This review covers an antibody Fv, a paired heavy-chain and light-chain variable region, designed against the bacterial glycine cleavage system H protein, a small lipoyl-bearing carrier in glycine breakdown. Every structure and outcome here is a model's prediction, plausible but not tested by any measurement. Residues are numbered sequentially along each chain.

Target, glycine cleavage system H protein: MAEYLYNKTHEYLARKDGEYTVGISEFAVQELGDITFVELPAAGSEFRRGEPFATVESVKAVSEVYAPVDMAIVSVNEELAEHPELLNEDPLGNGYFAVVRVMDQSQISDLISDEDYKAMDKSGN

Starting design, heavy-chain then light-chain: VH: EVQLVESGGGLVQPGGSLRLSCAASGFRFNNYAMNWVRQAPGKGLEWVSYITSLGQRIYYADSVKGRFTISRDNAKNSLYLQMNSLRAEDTAVYYCARAAGDKRGDRWFDHWGQGTLVTVSS VL: DIQLTQSPSSLSASVGDRVTITCQASQDIDDYLNWYQQKPGKAPKLLIYDADTLQTGVPSRFSGSGSGTDFTFTISSLQPEDIATYYCQQFDLPSLFTFGGGTKVEIK

A model of the two together, with the target as the first chain:
Amino acid sequence: MAEYLYNKTHEYLARKDGEYTVGISEFAVQELGDITFVELPAAGSEFRRGEPFATVESVKAVSEVYAPVDMAIVSVNEELAEHPELLNEDPLGNGYFAVVRVMDQSQISDLISDEDYKAMDKSGN
Amino acid sequence: EVQLVESGGGLVQPGGSLRLSCAASGFRFNNYAMNWVRQAPGKGLEWVSYITSLGQRIYYADSVKGRFTISRDNAKNSLYLQMNSLRAEDTAVYYCARAAGDKRGDRWFDHWGQGTLVTVSS
Amino acid sequence: DIQLTQSPSSLSASVGDRVTITCQASQDIDDYLNWYQQKPGKAPKLLIYDADTLQTGVPSRFSGSGSGTDFTFTISSLQPEDIATYYCQQFDLPSLFTFGGGTKVEIK
């Protein structure tokens, strides 16, 4: 059972089967439109919370994707790089960006629960 | 405070080459996409090139495609523009500009350097 | 290829006057239009982004409005330090960034 936690910039951290994955929410994908390209980081790279770790290009935007926590990249979703439309189709599943190691576990408690994220007013970005 | 300092401008003959540099400080350089924007003497602003924060996605204005190459070195907090096959119409002040936006993408330039002058003349 | 047409190309006004500059896009660009000030010999400075949002530290006499194709930039009470050229700028794929031709503002 995956548990999804979000930040205010609409990235998520999810835990499933003892692993952490990162990606962007369904809302973020809807705002971007049809995804045409995803730039993924190198495995072994480290990112501080709030630092861009990936870039998404859609038919109407080029957008940075921010690290929700201090994290190290364990592996990247090669399927997403080859098939960017996976992000439109299944952003919470097969459209994940990377498997990561959380470098500061205390930061997880600052993330927004799935219930609170769904109730959030997102109209102001 | 955010600072962007361009260098490498000068006088060059048509067909020549120059390499511009932009040294960044006061912010996390690798968090931002970067741009070059130019302004011919007495004229308006013209966007030249854009490079993403990780450096793997690059765009050029049609007027410079095939002649100019943007690059960045995040370890050195530096942005570059390699200009080859220079022409008289490339004469301009070249500005380094930081891209900014929100989760819907980069859309504006929130900080600019003071520029470096490139003159292409016989 | 989006074209931005600024009007007027230049203007002269007195201190305290209300100044209005327009920018017209050749296509609908939603509210993705930004305004910059460039004083003589200086780099441009962002004043307004996304049509109507004031950048931090910009005086409240500056404002912007519009959406779609027609945009307006206003200085509610012109000050001597506002002598500059003003540019609109948009973002759109695939051309990315385009600037208007500029409007030179002078004190008479």
């Amino acid at each position: 059972m995956a548990e999804y936690l979000y930040n205010k910039t609409h990235e998520y951290l999810a835990r499933k089967d003892g692993e952490y994955t990162v990606g962007i929410s369904e809302f973020a994908v809807q705002e971007l439109g049809d995804i045409t390209f995803v730039e993924l980081p190198a495995a072994g790279s480290e990112f501080r919370r709030g630092e861009p770790f990936a870039t998404v290009e859609s038919v109407k935007a080029v957008s940075e994707v921010y690290a929700p926590v201090d994290m190290a990249i364990v592996s990247v979703n090669e399927e997403l790089a080859e098939h960017p439309e996976l992000l439109n189709e299944d952003p919470l599943g097969n459209g994940y960006f990377a498997v990561v190691r959380v470098m500061d576990q205390s930061q997880i408690s600052d993330l927004i629960s799935d219930e609170d994220y769904k109730a959030m007013d997102k109209s102001g970005n | 405070e955010v600072q962007l300092v361009e260098s490498g401008g000068g006088l060059v003959q048509p067909g020549g080459s120059l390499r511009l540099s932009c040294a960044a400080s006061g912010f996390r350089f690798n968090n931002y996409a970067m741009n070059w924007v130019r302004q011919a003497p007495g004229k308006g602003l013209e966007w030249v090139s854009y490079i993403t924060s990780l450096g793997q996605r690059i765009y050029y204005a049609d007027s410079v495609k095939g002649r100019f190459t943007i690059s960045r070195d995040n370890a050195k907090n530096s942005l570059y523009l390699q200009m080859n096959s220079l022409r008289a119409e490339d004469t301009a002040v070249y500005y380094c500009a930081r891209a900014a936006g929100d989760k819907r993408g980069d859309r504006w330039f929130d900080h600019w350097g003071q520029g470096t002058l490139v003159t292409v003349s016989s | 290829d989006i074209q931005l047409t600024q009007s007027p190309s230049s203007l002269s006004a007195s201190v305290g006057d209300r100044v209005t500059i327009t920018c017209q896009a050749s296509q609908d660009i939603d509210d993705y239009l930004n305004w910059y000030q460039q004083k003589p010999g200086k780099a441009p400075k962002l004043l307004i982004y996304d049509a109507d949002t004031l950048q931090t530290g910009v005086p409240s006499r500056f404002s912007g409005s519009g959406s779609g194709t027609d945009f307006t930039f206003t200085i509610s009470s012109l000050q001597p330090e506002d002598i500059a050229t003003y540019y609109c700028q948009q973002f759109d794929l695939p051309s990315l960034f385009t600037f208007g031709g500029g409007t030179k503002v002078e004190i008479k």

The heavy-chain did most of the work in the starting pose. In CDR-H1, Arg28 lay against target Arg48 despite their like charges, Asn30 hydrogen-bonded to target Glu51, and Asn31 rested on target Pro52. In CDR-H2, Tyr50 packed on target Val62, Thr52 and Ser53 hydrogen-bonded to target Glu39 and Glu64, Arg57 paired with target Glu57 and covered target Phe37, and Tyr59 also hydrogen-bonded to Glu57. In CDR-H3, Lys103 sat on target His10, Arg104 on target Glu31, and Asp106 met target Val62 backbone to backbone. The light-chain contributed Phe91 and Leu93, around target Lys60 and Ala61. Each design below changed the running best at that point.

## Heavy-chain Asn31→Asp + Ser53→Gly

Together, heavy-chain Asn31→Asp + Ser53→Gly seemed to diminish affinity in the prediction, so the running best was kept. Asn31 had rested on target Pro52, and Ser53 had hydrogen-bonded to target Glu64. Neither replacement was placed with confidence. Glycine has no side chain to renew the bond to Glu64, and aspartate brought negative charge near target Glu51; either may have contributed.

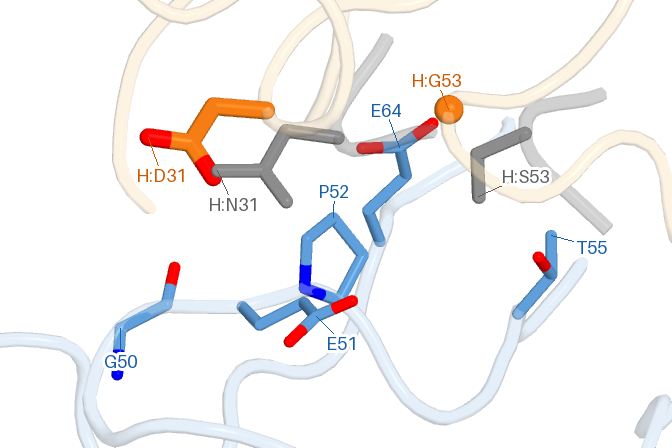
Heavy-chain Asn31→Asp and Ser53→Gly near target Glu51, Pro52 and Glu64, with old side chains gray, new ones orange and target residues blue. In every panel, a dashed line is a polar contact in that particular model; some don't hold up in repeat predictions, and the text doesn't count them.

## Heavy-chain Asp102→Gly + Gly105→Glu

With heavy-chain Asp102→Gly + Gly105→Glu adopted, the target was predicted to be held more weakly, and the running best did not change. Both CDR-H3 residues had made only slight contact, Asp102 near target Ser63 and Asn125, Gly105 near target Val62 and Ser63. The new loop position was uncertain. Glutamate is much larger than glycine and may have crowded the surface, though the pair cannot be separated.

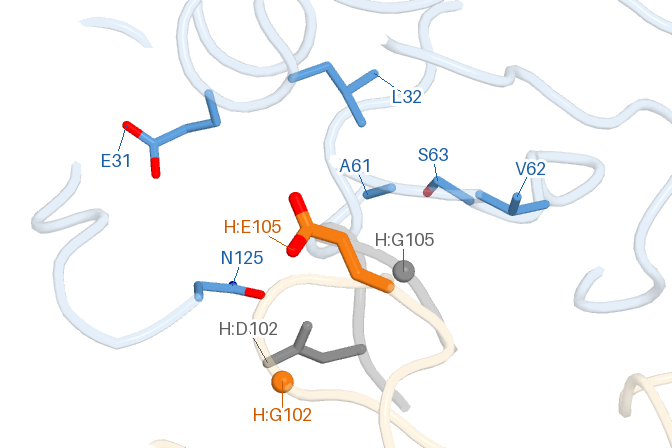
Heavy-chain Gly105→Glu and Asp102→Gly near target Val62, Ser63 and Asn125.

## Heavy-chain Leu54→Phe + Tyr59→Gly

Against the running best, heavy-chain Leu54→Phe + Tyr59→Gly was predicted to lose on binding and was not carried forward. Leu54 had packed on target Glu39, while Tyr59 had hydrogen-bonded to target Glu57. The model settled on no reliable position for either new residue. Glycine cannot replace tyrosine's side-chain bond, which probably accounts for part of the loss; the effect of phenylalanine stayed unresolved.

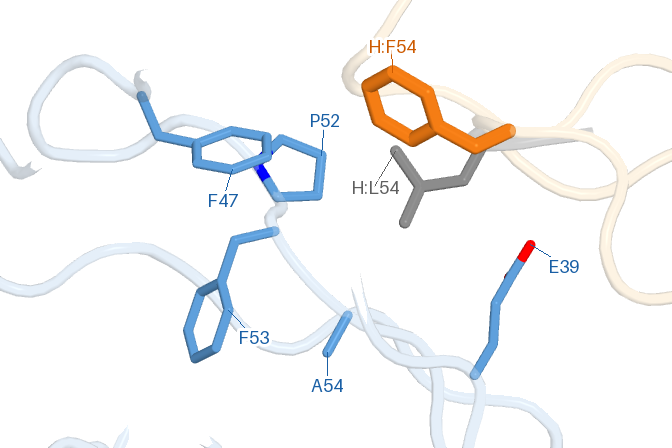
Heavy-chain Leu54→Phe, laid onto the earlier design's pose, near target Glu39, Pro52 and Phe53.

## Heavy-chain Tyr59→Arg + Asp106→Glu

Swapping in heavy-chain Tyr59→Arg + Asp106→Glu was predicted to leave a weaker binder of the target, so the running best stood. Tyr59 had bonded to target Glu57, and Asp106 had joined target Val62 through backbone atoms while its acid sat near target Glu64. Glutamate kept that unfavorable like charge on a longer side chain. With both new residues poorly resolved, the contacts could not show which substitution mattered.

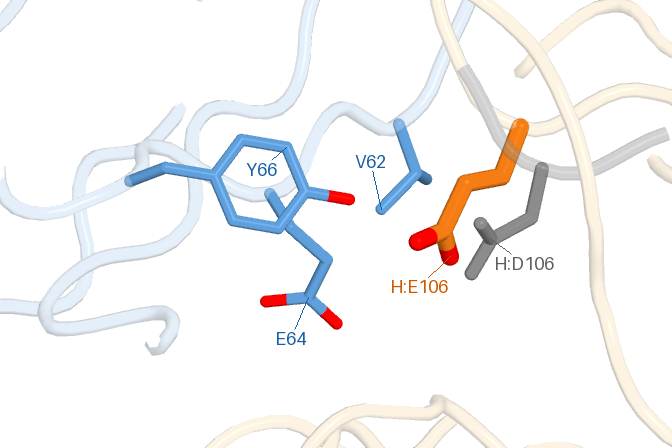
Heavy-chain Asp106→Glu near target Val62, Glu64 and Tyr66.

## Heavy-chain Ser53→Tyr + Lys103→Arg

The variant heavy-chain Ser53→Tyr + Lys103→Arg was predicted to be destabilizing for binding, and the running best remained in place. Ser53 had hydrogen-bonded to target Glu64. Lys103 had packed on target His10, and its backbone had bonded to target Ser63. Both substitutions added bulk, which may have been hard to fit, but neither new side chain had a dependable position.

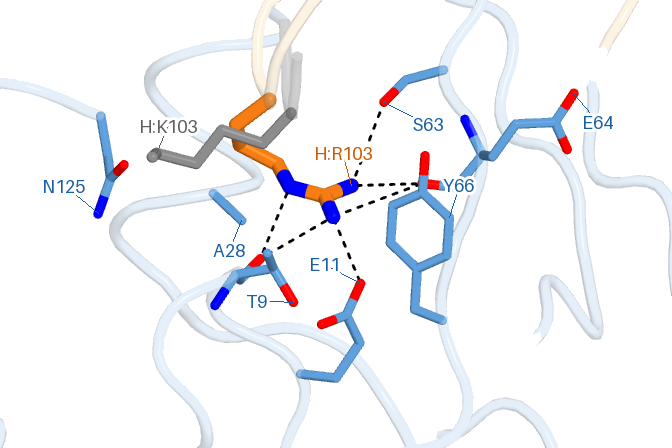
Heavy-chain Lys103→Arg near target Thr9, Ser63 and Glu64.

## Light-chain Phe91→Gly

On its own, light-chain Phe91→Gly seemed to diminish affinity in the prediction, and the substitution was dropped. Phe91, in CDR-L3, had packed its aromatic ring on target Ala61. Glycine removed that whole nonpolar surface, the likeliest reason for the loss, although the altered site was not modelled confidently.

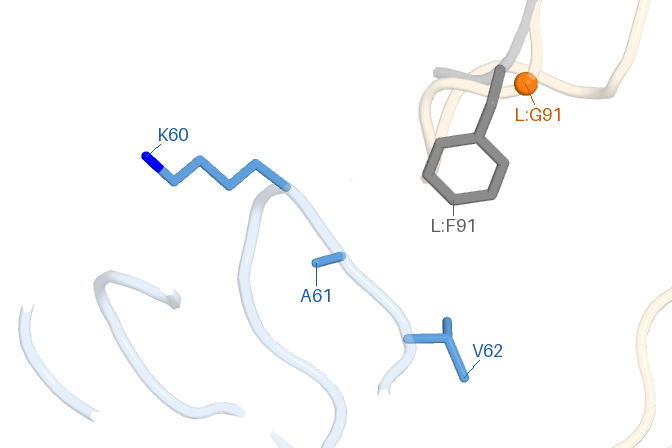
Light-chain Phe91→Gly, laid onto the earlier design's pose, near target Lys60, Ala61 and Val62.

## Heavy-chain Leu54→Ile

With heavy-chain Leu54→Ile as the sole substitution, the target was predicted to be held more weakly, and the running best went unchanged. Leu54 had packed on target Glu39. Isoleucine is equally nonpolar and similar in size, so neither property explains the result, and the uncertain new pose offered no further clue.

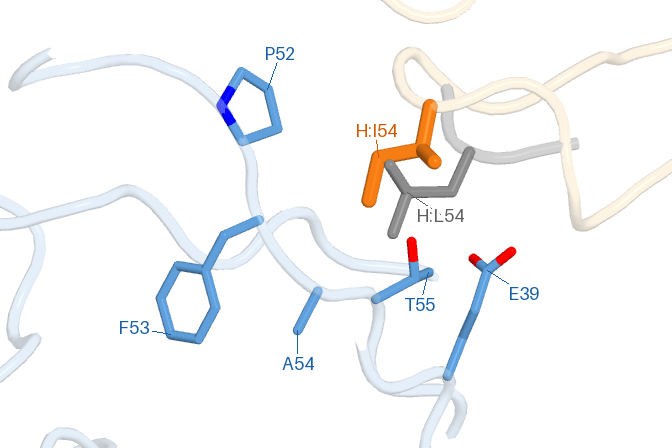
Heavy-chain Leu54→Ile near target Glu39, Pro52 and Thr55.

## Heavy-chain Asp102→Arg + Arg104→Lys

Against the running best, heavy-chain Asp102→Arg + Arg104→Lys was predicted to lose on binding and was set aside. Asp102 had made only light contact with target Ser63 and Asn125, while Arg104 had packed on target Glu31. Lysine preserved the positive charge at 104, so loss of charge there cannot be the reason. The new loop was too uncertain to say more.

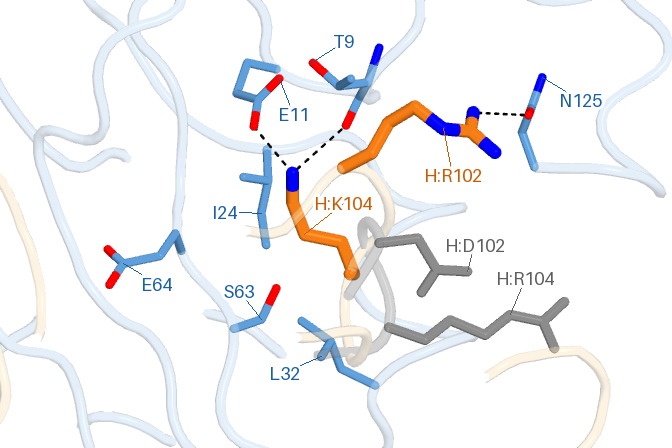
Heavy-chain Arg104→Lys and Asp102→Arg near target Thr9, Leu32 and Ser63.

## Heavy-chain Thr52→His + light-chain Phe91→Ala

Swapping in heavy-chain Thr52→His + light-chain Phe91→Ala was predicted to leave a weaker binder of the target, and the running best was retained. Thr52 had hydrogen-bonded to target Glu39, and Phe91 had covered target Ala61. Alanine offers far less nonpolar surface than phenylalanine, a probable contributor. Histidine's share could not be isolated, as neither site was confidently placed.

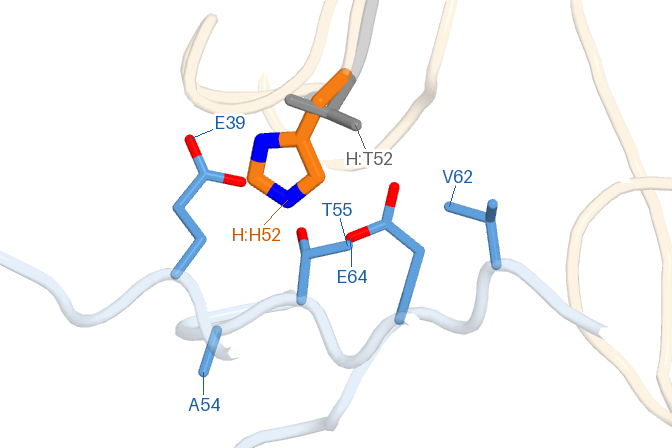
Heavy-chain Thr52→His, laid onto the earlier design's pose, near target Glu39, Val62 and Glu64.

## Heavy-chain Lys103→Ala

The single substitution heavy-chain Lys103→Ala was predicted to be stabilizing for binding and became the running best. Lys103 had packed on target His10 with a backbone bond to target Ser63. Ala103 kept both, added a backbone-to-backbone bond with target Thr9, and touched target Ile24. Nearby, Asp102 now packed on Thr9 and His10, and Arg104 reached target Phe27. The smaller side chain probably let the loop settle closer.

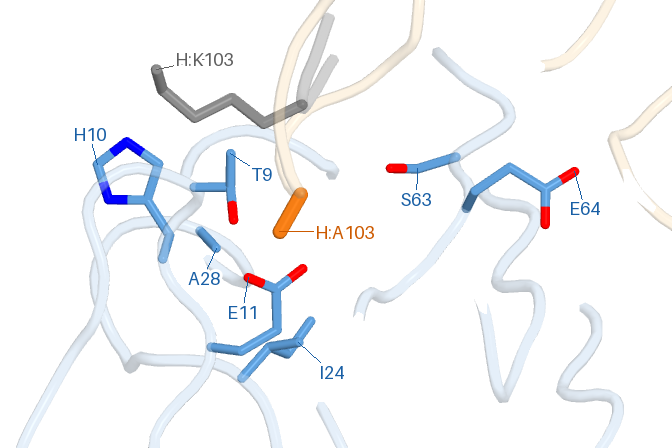
Heavy-chain Lys103→Ala near target Thr9, His10, Ile24 and Ser63.

## Heavy-chain Arg104→Gly

Alone, heavy-chain Arg104→Gly seemed to diminish affinity greatly in the prediction, so the Ala103 design stayed as the running best. Arg104 had by now spread across target His10, Phe27, Ala28 and Glu31. Glycine had no side chain to cover any of them, which plausibly explains the large loss, and its own position was unclear.

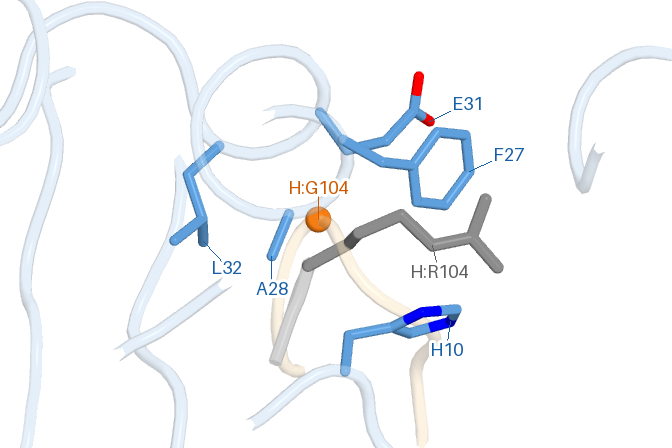
Heavy-chain Arg104→Gly near target His10, Phe27, Ala28 and Glu31.

## Heavy-chain Gly105→Ile + light-chain Leu96→Val

With heavy-chain Gly105→Ile + light-chain Leu96→Val adopted, the target was predicted to be held far more weakly, and neither substitution was kept. Gly105 had lightly touched target Leu32, Ala61, Val62 and Ser63; Leu96 had lightly touched Val62. The branched isoleucine may have been too bulky beside that surface. Valine's effect remained unknown, and the model placed neither residue firmly.

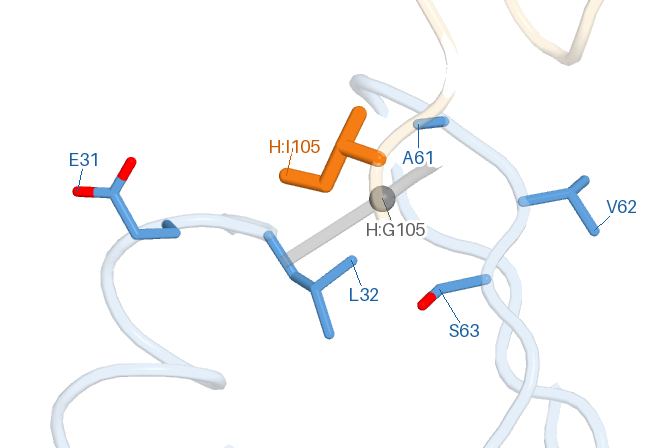
Heavy-chain Gly105→Ile near target Leu32, Ala61, Val62 and Ser63.

## Heavy-chain Tyr59→Asn + Asp102→Gly

Against the running best, heavy-chain Tyr59→Asn + Asp102→Gly was predicted to lose heavily on binding and was rejected. Tyr59 had hydrogen-bonded to target Glu57 and packed on target Val62. Asp102 had packed on target Thr9 and His10, with a backbone bond to target Ser63. Both replacements were smaller, so lost packing is a reasonable explanation, though the new contacts were unresolved and the blame could not be divided.

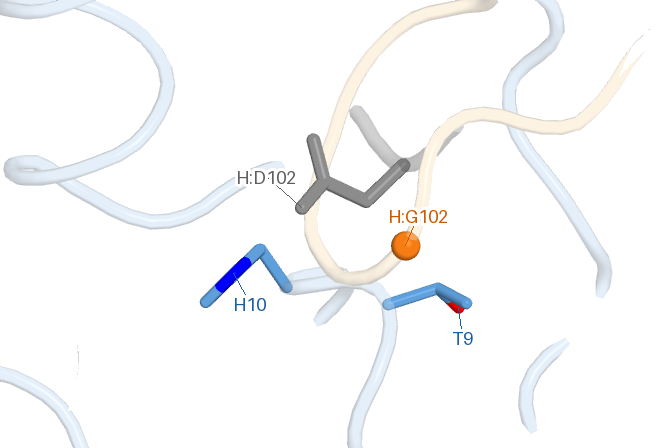
Heavy-chain Asp102→Gly, laid onto the earlier design's pose, near target Thr9 and His10.

## Heavy-chain Arg104→Leu + light-chain Leu93→Arg

Swapping in heavy-chain Arg104→Leu + light-chain Leu93→Arg was predicted to leave a stronger binder of the target, and both were carried forward. Leu104 covered the same target residues as Arg104 had: His10, Phe27, Ala28 and Glu31. Arg93 still packed on target Val59 and Lys60 but left Ala61. Some contacts at Asp102 and Ala103 disappeared. Leucine's nonpolar character probably suited Phe27 and Ala28, but the gain belongs to the pair.

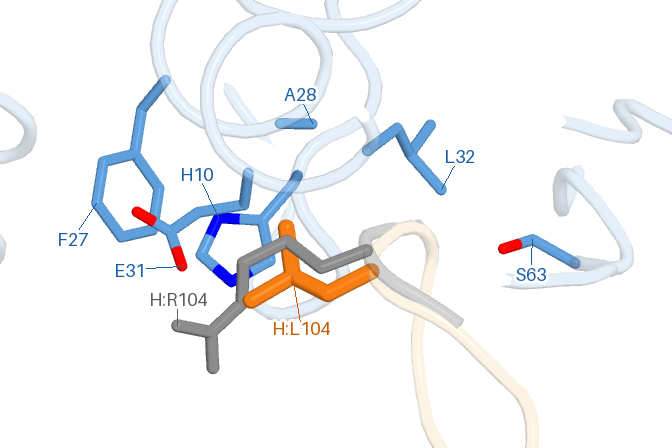
Heavy-chain Arg104→Leu near target His10, Phe27, Ala28 and Glu31.

## Heavy-chain Ala103→Ile + light-chain Phe91→Gln

The variant heavy-chain Ala103→Ile + light-chain Phe91→Gln was predicted to be strongly destabilizing for binding, leaving the running best intact. Ile103 gained packing on target His10, Ile24, Ala28 and Leu32, yet the backbone bond with target Thr9 vanished. Gln91 held no lasting contact where Phe91 had covered target Ala61, and light-chain Arg93 came away from Val59 and Lys60. The added bulk at 103 may have shifted the pose at the cost of these contacts.

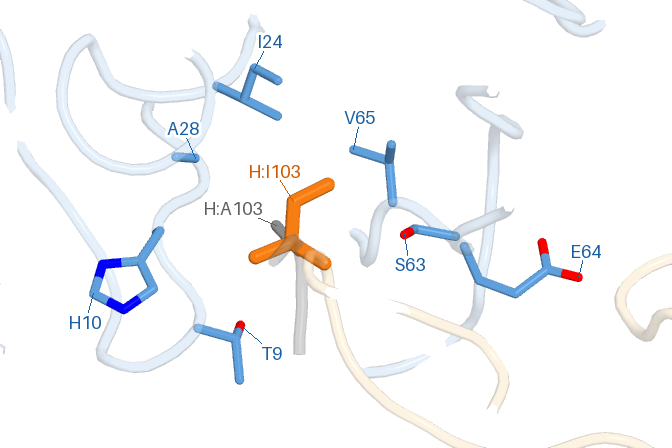
Heavy-chain Ala103→Ile near target Thr9, His10, Ile24 and Ser63.

## Heavy-chain Tyr59→Arg

Tested by itself, heavy-chain Tyr59→Arg seemed to diminish affinity in the prediction, and Tyr59 was retained. Tyrosine had combined a hydrogen bond to target Glu57 with packing on target Val62. Arginine formed a salt bridge with Glu57 but lost the Val62 contact. The charge pairing apparently did not repay the lost aromatic packing.

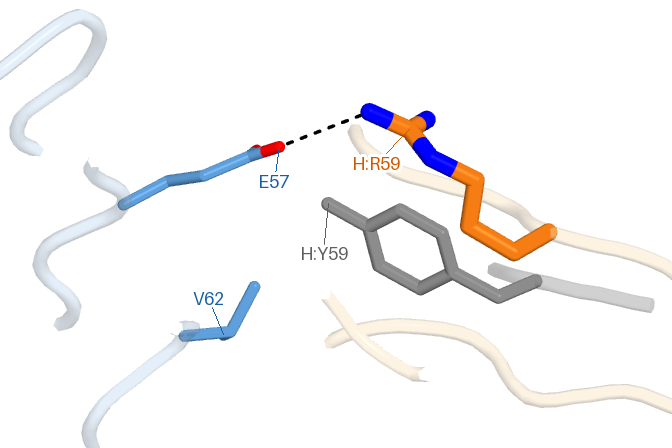
Heavy-chain Tyr59→Arg near target Glu57 and Val62.

## Heavy-chain Asn31→Trp + Leu54→Lys

With heavy-chain Asn31→Trp + Leu54→Lys adopted, the target was predicted to be held far more tightly, and the pair entered the running best. Asn31 had packed on target Glu51 and Pro52; Trp31 covered those plus Arg48 and Gly50. Leu54 had only grazed target Glu39, and Lys54 only grazed Pro52. The large aromatic surface at 31 is the likelier source of the gain, but the two were not separated.

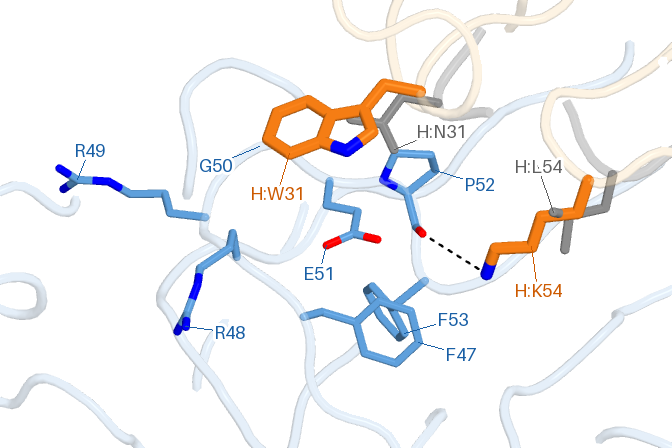
Heavy-chain Asn31→Trp and Leu54→Lys near target Arg48, Gly50, Glu51 and Pro52.

## The overall best and what the target wants

The overall best combined heavy-chain Trp31, Lys54, Ala103 and Leu104 with light-chain Arg93, and was predicted to bind far better than the starting design.

Final design, heavy-chain then light-chain: VH: EVQLVESGGGLVQPGGSLRLSCAASGFRFNWYAMNWVRQAPGKGLEWVSYITSKGQRIYYADSVKGRFTISRDNAKNSLYLQMNSLRAEDTAVYYCARAAGDALGDRWFDHWGQGTLVTVSS VL: DIQLTQSPSSLSASVGDRVTITCQASQDIDDYLNWYQQKPGKAPKLLIYDADTLQTGVPSRFSGSGSGTDFTFTISSLQPEDIATYYCQQFDRPSLFTFGGGTKVEIK

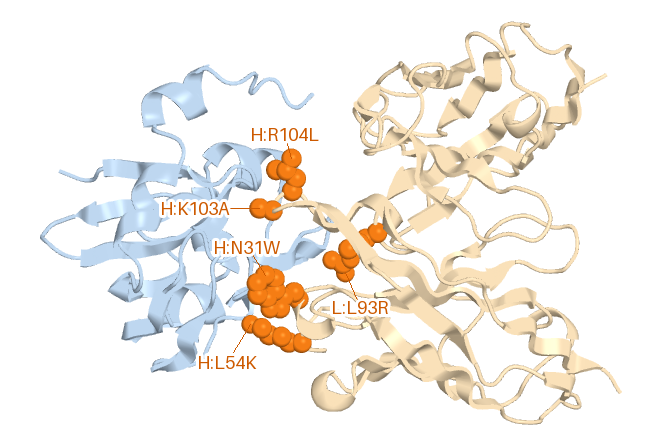
The whole final complex, with the target pale blue, the binder pale orange, and side chains that differ from the start shown as orange spheres.

The predictions favored a broad aromatic residue at heavy-chain 31, over target Arg48 to Pro52; tryptophan did well there alongside Lys54, while aspartate appeared only in a losing pair. Position 54 itself remained unsettled: isoleucine alone lost, and lysine was never tested alone.

Heavy-chain 59 favored tyrosine, which both bonds to target Glu57 and packs on target Val62. Arginine alone was worse, and glycine and asparagine lost in pairs. Heavy-chain Arg57 still paired with Glu57 in the final model and was never varied.

In CDR-H3, position 103 favored a small side chain that leaves the backbone free to bond with target Thr9 and Ser63. Alanine alone improved on lysine, while arginine and isoleucine lost in pairs. Position 104 needed a side chain that reaches target His10, Phe27, Ala28 and Glu31: glycine alone was far worse, and leucine did well in a pair. Glycine at 105 and aspartate at 102 and 106 are best left alone, since every change there came in a losing pair.

On the light-chain, Phe91 should stay aromatic over target Ala61; glycine alone was worse, and alanine and glutamine lost in company. Arg93 looked promising, with a modelled salt bridge to target Glu57 in the final complex, but its own contribution was not isolated. Above all, the predictions warn against stripping side chains from packed positions and against adding bulk where CDR-H3 runs close to the target.